# Recognizing the helices and strand of a bacterial nucleotidyltransferase domain protein

A cysteine exposed on a helix marks this site on a bacterial polymerase beta nucleotidyltransferase domain-containing protein. The binder is a 65-residue miniprotein. All structures and binding outcomes here are computed, not measured.

Target sequence, possibly one domain of the protein: MRFLSTFEPITHLTLNTALKRGQRLQSFFRKQRVDLVFLHGSLAKDALKPLSDVDIAVLFTTDDYDYKKISEISSKLSKVLNREDIDLAILNHASPLLWMQILCNSKILYCRSQKALKQFRLRAIQKYLATKHLRDTFHHYMEESILRG

Starting binder: SLEELRRILEEKAKEMTPGEFFSLVKASPFTPEQDKVAMEVLEEMLDAQMRYYKKHGLSDYYFFN

Backbone model:
Amino acid sequence: MRFLSTFEPITHLTLNTALKRGQRLQSFFRKQRVDLVFLHGSLAKDALKPLSDVDIAVLFTTDDYDYKKISEISSKLSKVLNREDIDLAILNHASPLLWMQILCNSKILYCRSQKALKQFRLRAIQKYLATKHLRDTFHHYMEESILRG
Amino acid sequence: SLEELRRILEEKAKEMTPGEFFSLVKASPFTPEQDKVAMEVLEEMLDAQMRYYKKHGLSDYYFFN
């Protein structure tokens, strides 16, 4: 298969390179009124595969963002990281489980302040604990339905 | 007891990333009180991770750049 042997490889992106290039984005994220940006998924584990999306999560300072702002952030990240496969998750209304997943499995690309990070952590844990009963009740109900059905 | 659970979780935490630890907790049939203890251990893990990054110069440009 000559095509694969002569084709330029997909642009390699390591965790350290992504974090270093992200330093260029501080003023951009501040202007966009972003609190936090996380690298997650395989990139956060420094295990990005050639065909894997670059997983990035964003928490905006307030809920007054729109699709244009999201598109601008995605485009800027694509350019700075030299990758066209950015998967951007918006955390502002995301599930408690996604917040916990990000909290536990990410690296910070941008942080407006330590207060913002501390508040994110507190809210993630509070949301998880507050909704745990609902998740346990739902799981039990689904098991009962499947087993009885 | 909750104190014994904390010790067990703290020992497990030494061998795990925060993500692995949360997966363990999520899969465990803990009471609300046990979940709270598990989250306290997780917070300690995250604090330790942050201190490690800060001590080794990694967290400074992860958190402030």

The cysteine, C104, meets binder P18, G19 and F22 from helix 2 and L42 from helix 3. Binder helix 3 also runs along target R121, I125 and K132, while helix 4 reaches target L19 and I108. Substitutions always refer to the binder, and each design is compared with the incumbent, the best so far.

## Around the cysteine and along helix 3

F22I+Y53Q+Y62R has a negative predicted effect. The rings it removes lay against the target: F22 on M100, C104 and Y128, Y53 on K107, and Y62 on L19. No replacement keeps a steady contact, and the pose shifts. Lost aromatic packing is the likely cost.

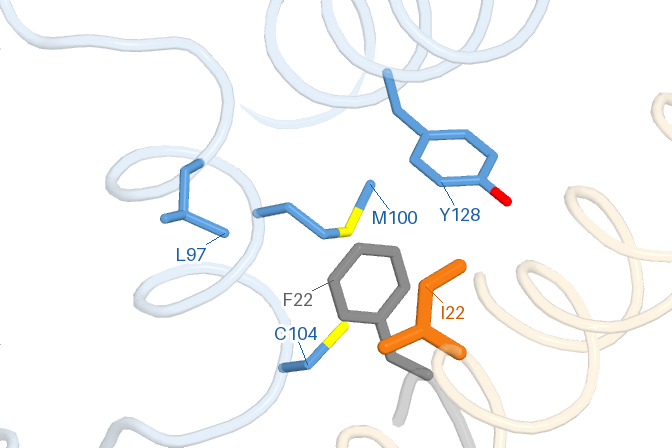
F22I near target M100, C104 and Y128, with the old side chain gray, the new one orange and target residues blue. Throughout, dashed lines are the polar contacts of just the one model drawn; the text goes by what most predictions agree on, which may be fewer bonds.

For G19L+D35M+Y62M, the predicted effect is strongly negative. Previously, G19 made a backbone hydrogen bond with target C104, D35 lay against target K132 and Y62 against target L19. The variant cannot be placed reliably, so contacts do not explain the result.

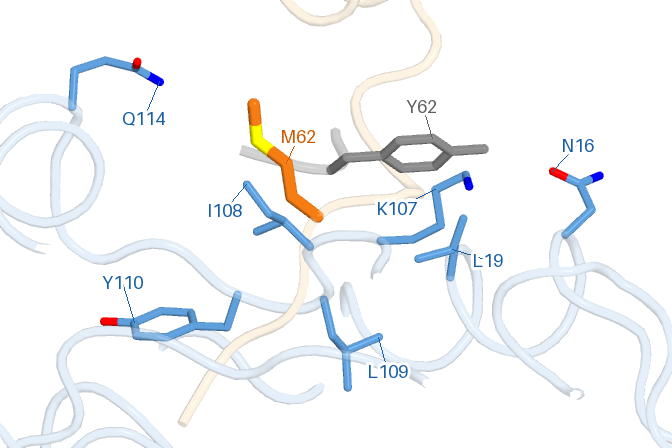
Y62M laid onto the earlier pose, near target L19, K107 and I108.

With D47G+Y53T, the predicted effect is negative. Glycine cannot make D47's salt bridge to target R121, and threonine loses the tyrosine's hold on target K107. Either loss could be responsible.

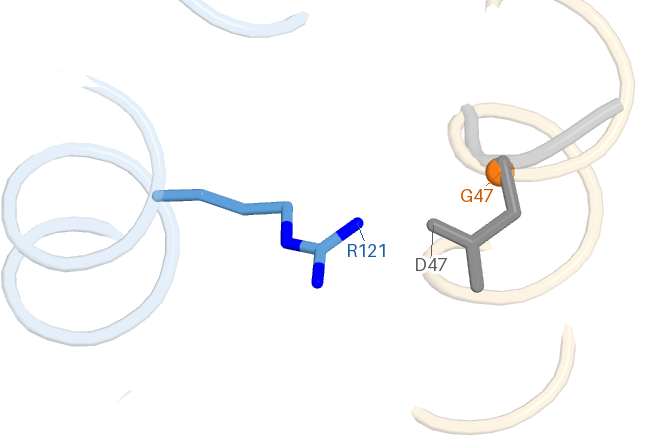
D47G beside target R121.

G19N+L46V+Y62H gives a strongly negative predicted effect. Besides altering the contacts with target C104 and L19, it shortens the leucine that reached target L103 and R121. No dependable pose emerges to show which matters.

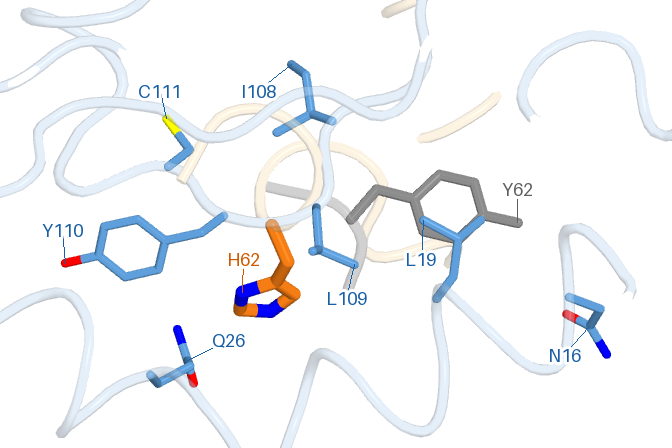
Y62H laid onto the earlier pose, near target L19, Q26 and I108.

The predicted effect of E43D+Y62L is neutral. The shorter acid keeps contact with target I125 and adds a salt bridge to target R121, while position 62 trades target L19 for I108. An extra ion pair need not bring a net gain, and the starting design remains the incumbent.

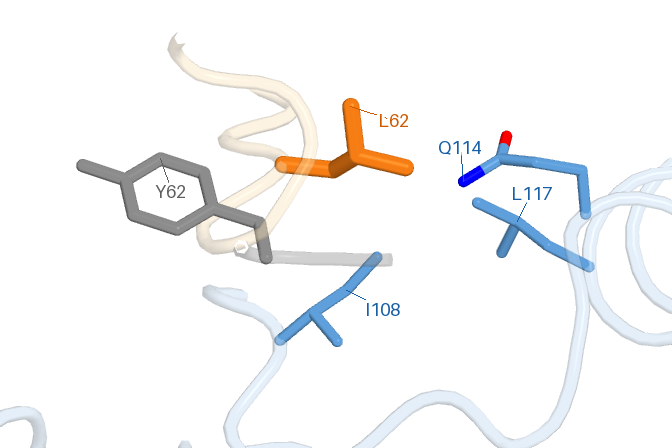
Y62L near target I108, Q114 and L117, with the old binder laid onto the new pose.

F22W+L46V has a strongly negative predicted effect, and its placement is uncertain. Tryptophan may be too large for the phenylalanine's seat among target M100, C104 and Y128, or valine too short to reach target L103. Both designs containing L46V fare badly, but neither isolates it.

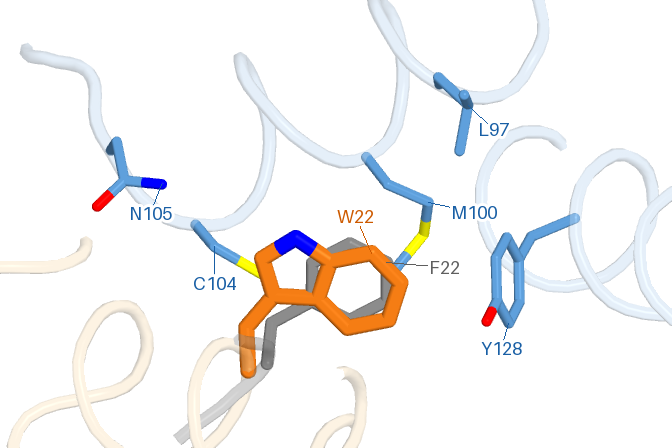
F22W near target M100, C104 and Y128.

## Facing the target's arginine and histidine

For P32R+E43M+F64N, the predicted effect is positive. R32 reaches target H133, where proline had no steady contact. M43 lies against target R121 as well as I125, plausibly because a flexible nonpolar chain suits both isoleucine and the hydrocarbon stem of arginine. Position 64 stays peripheral, grazing target R30 and R112 instead of Q26. All three substitutions enter the incumbent.

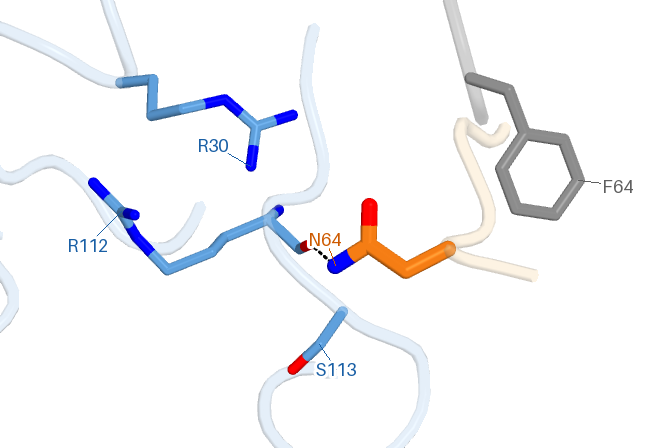
F64N near target R30, R112 and S113, with the old binder laid onto the new pose.

P18D+R32K+Y61R produces a strongly negative predicted effect. P18 had rested on target C104 and R32 on target H133, while Y61 only brushed target I108. A charge beside the largely nonpolar cysteine may be costly, but without a reliable pose this is conjecture.

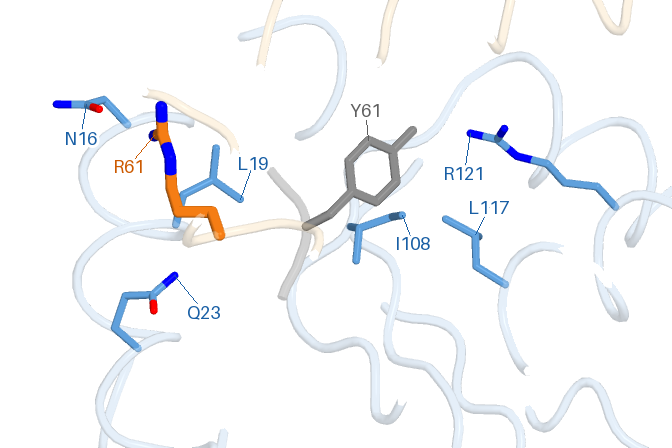
Y61R laid onto the earlier pose, near target L19, Q23 and I108.

G19M+R32T is neutral in predicted effect and is not retained. Methionine lies against target Q101, C104 and N105 in place of glycine's backbone hydrogen bond, while threonine largely lets go of target H133. Gain and loss may cancel. Position 19 evidently has room for a side chain, so bulk alone is unlikely to explain the earlier results there.

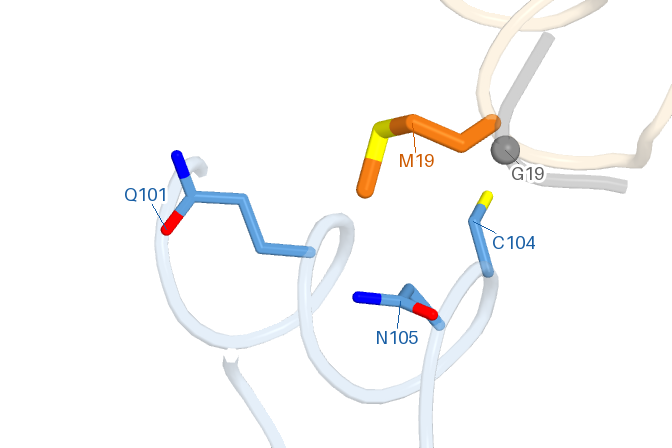
G19M beside target Q101, C104 and N105.

The predicted effect of R32P+L42A+M43E is strongly negative. Two starting residues return, and the leucine on target C104 is cut short. The binder adopts a different pose: P32 touches target H133, A42 grazes target L122, and E43 leaves target R121 and I125 for L122 and a salt bridge with K118. Lost nonpolar packing may have unseated the helix.

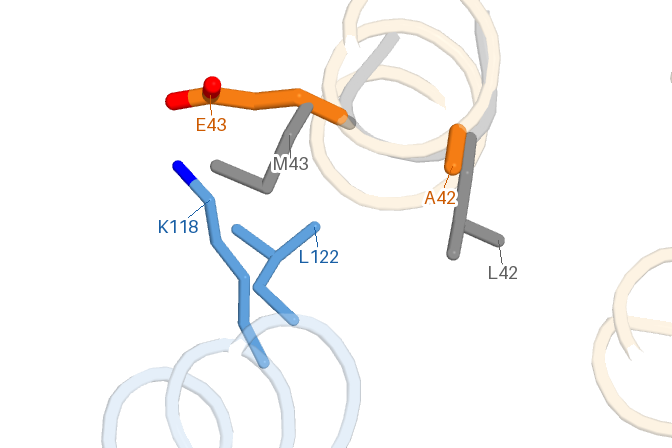
M43E and L42A near target K118 and L122, with the old binder laid onto the new pose.

## The tyrosine flank and the strand

K26D+Y61F has a positive predicted effect. Binder K26 only grazed target L97 and Y128, whereas aspartate packs against Y128, hydrogen-bonds to it and forms a salt bridge with target R135. The backbone of binder V25 and S28 also gains hydrogen bonds to target K132. F61 remains marginal, so an acid suiting this basic flank is the likelier explanation, though the pair is not separated. Both are carried forward.

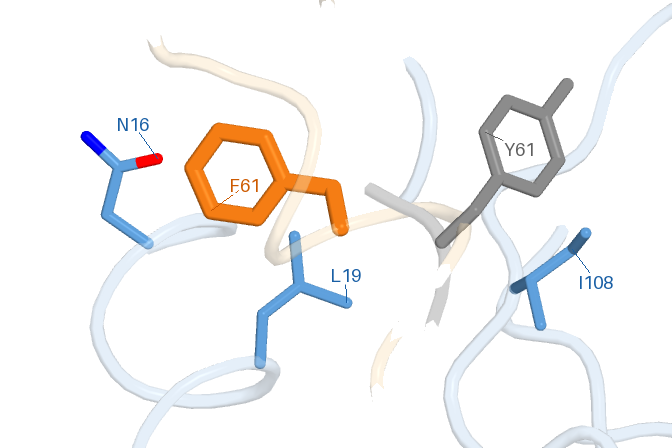
Y61F near target N16, L19 and I108, with the old binder laid onto the new pose.

With R51S+H56F+S59F, the predicted effect is positive. None of the old residues had a steady target contact, and S51 still has none. F56 now covers target N16, L19 and K20, with a backbone hydrogen bond to Q23, and F59 lies along the target strand from I108 to C111. The pose shifts, bringing binder M50 onto target I108 and L117. Added nonpolar coverage probably helps, and this design becomes the incumbent.

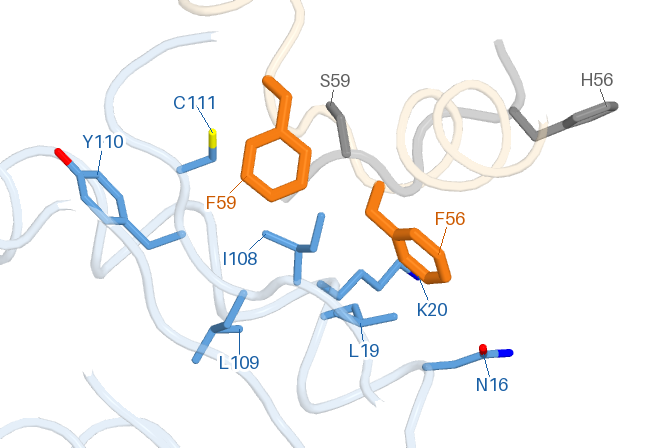
S59F and H56F near target N16, L19, K20 and I108 to C111, with the old binder laid onto the new pose.

S28H+Y53F+Y62D brings a strongly negative predicted effect. H28 keeps the backbone bond to target K132, and D62 loses only a glancing contact with target Q114. F53 still touches target K107 but loses the tyrosine's packing on target I108 and its hydrogen bond to that residue's backbone. As the pose also shifts, the missing hydroxyl may have been an anchor.

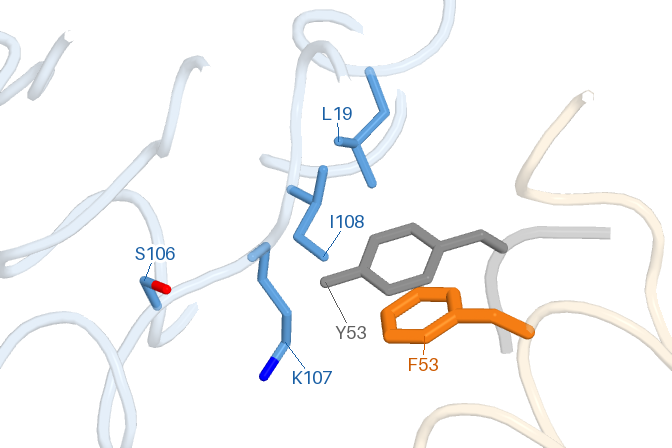
Y53F beside target S106, K107 and I108.

For D26E+D47V+G57A, the predicted effect is strongly negative. Binder E26 still touches target Y128 but loses the hydrogen bond to it and the salt bridge to target R135, suggesting that length matters alongside charge. V47 cannot pair with target R121, A57 loses glycine's backbone bond to target Q23, and the pose moves.

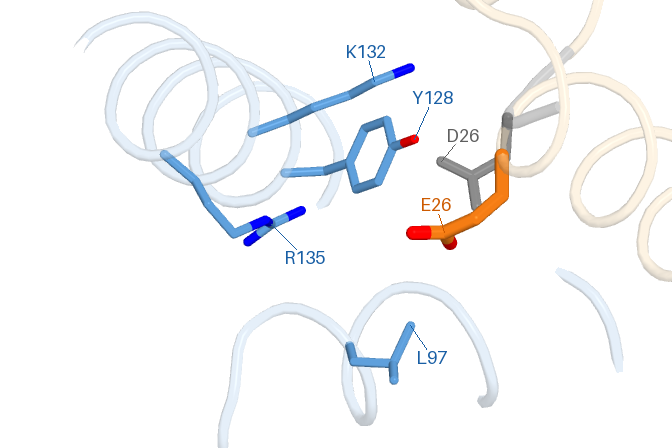
D26E near target Y128, K132 and R135.

P18A+L46F+F61Y has a strongly negative predicted effect. A18 still touches target C104, F46 adds C104 to the leucine's contacts with target L103 and R121, and the previously unengaged position 61 reaches target Q23 and Q26. However, binder M50 leaves target I108 and L117, and D35 leaves target L129. The larger ring may disturb helix 3, but the contacts do not clearly explain so large a decline.

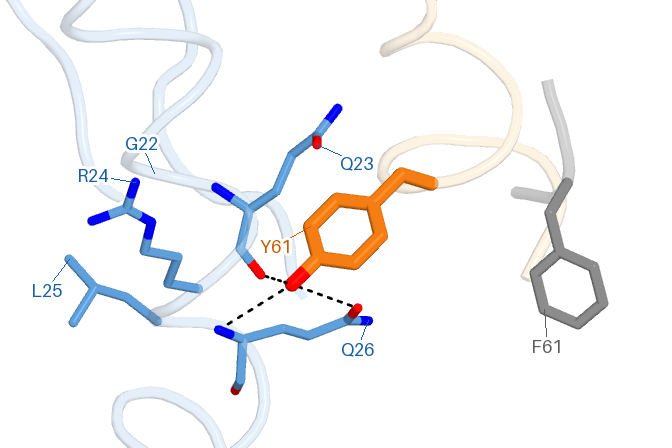
F61Y near target G22, Q23 and Q26, with the old binder laid onto the new pose.

The predicted effect of L58Y+Y62F+N65Q is negative. L58 fitted against target L19, G22 and Q23, whereas tyrosine only skims K20 and Q23, and binder F56 also loses target L19. F62 gains target I108 and C111, apparently too little to compensate. Position 65 remains unengaged.

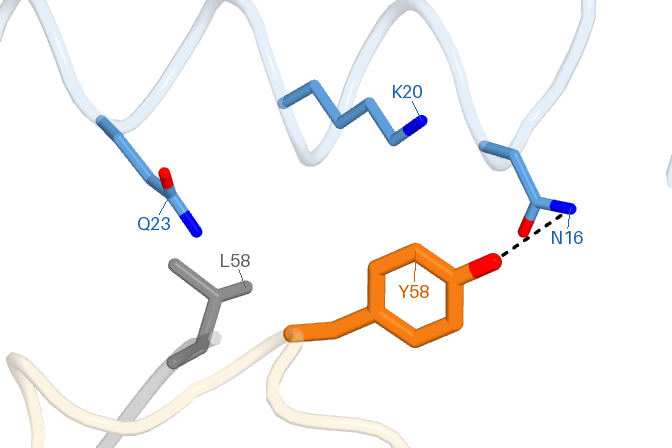
L58Y near target N16, K20 and Q23, with the old binder laid onto the new pose.

## What the site asks of a binder

The best design carries K26D+P32R+E43M+R51S+H56F+S59F+Y61F+F64N. It is predicted to be far better than the start, with a confidently modelled interface.

Final binder: SLEELRRILEEKAKEMTPGEFFSLVDASPFTREQDKVAMEVLMEMLDAQMSYYKKFGLFDFYFNN

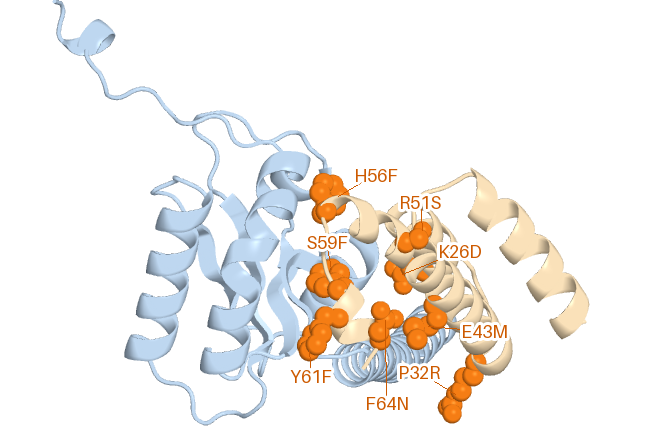
The final complex, with the target pale blue, the binder pale orange and side chains that differ from the start as orange spheres.

Because substitutions come in groups, individual preferences are inferences. The predictions favor a nonpolar center: binder P18, F22, L42 and L46 around target L103 and C104, continued by M39 and M43 along target I125. At the polar edge, they favor aspartate at binder 26 for target Y128 and R135, aspartate at 47 for target R121, and arginine at 32 for target H133.

Toward the strand, they favor tyrosine at binder 53 to bond with the backbone of target I108, and methionine at 50 and phenylalanine at 59 for packing. Binder F56, G57 and L58 suit the target helix bearing L19 and Q23. Binder positions 19 and 62 tolerate some change.

The predictions argue against resizing the side chains at binder 22, 42, 46 and 58, replacing P18, removing the hydroxyl at 53, lengthening the acid at 26 or removing the acid at 47.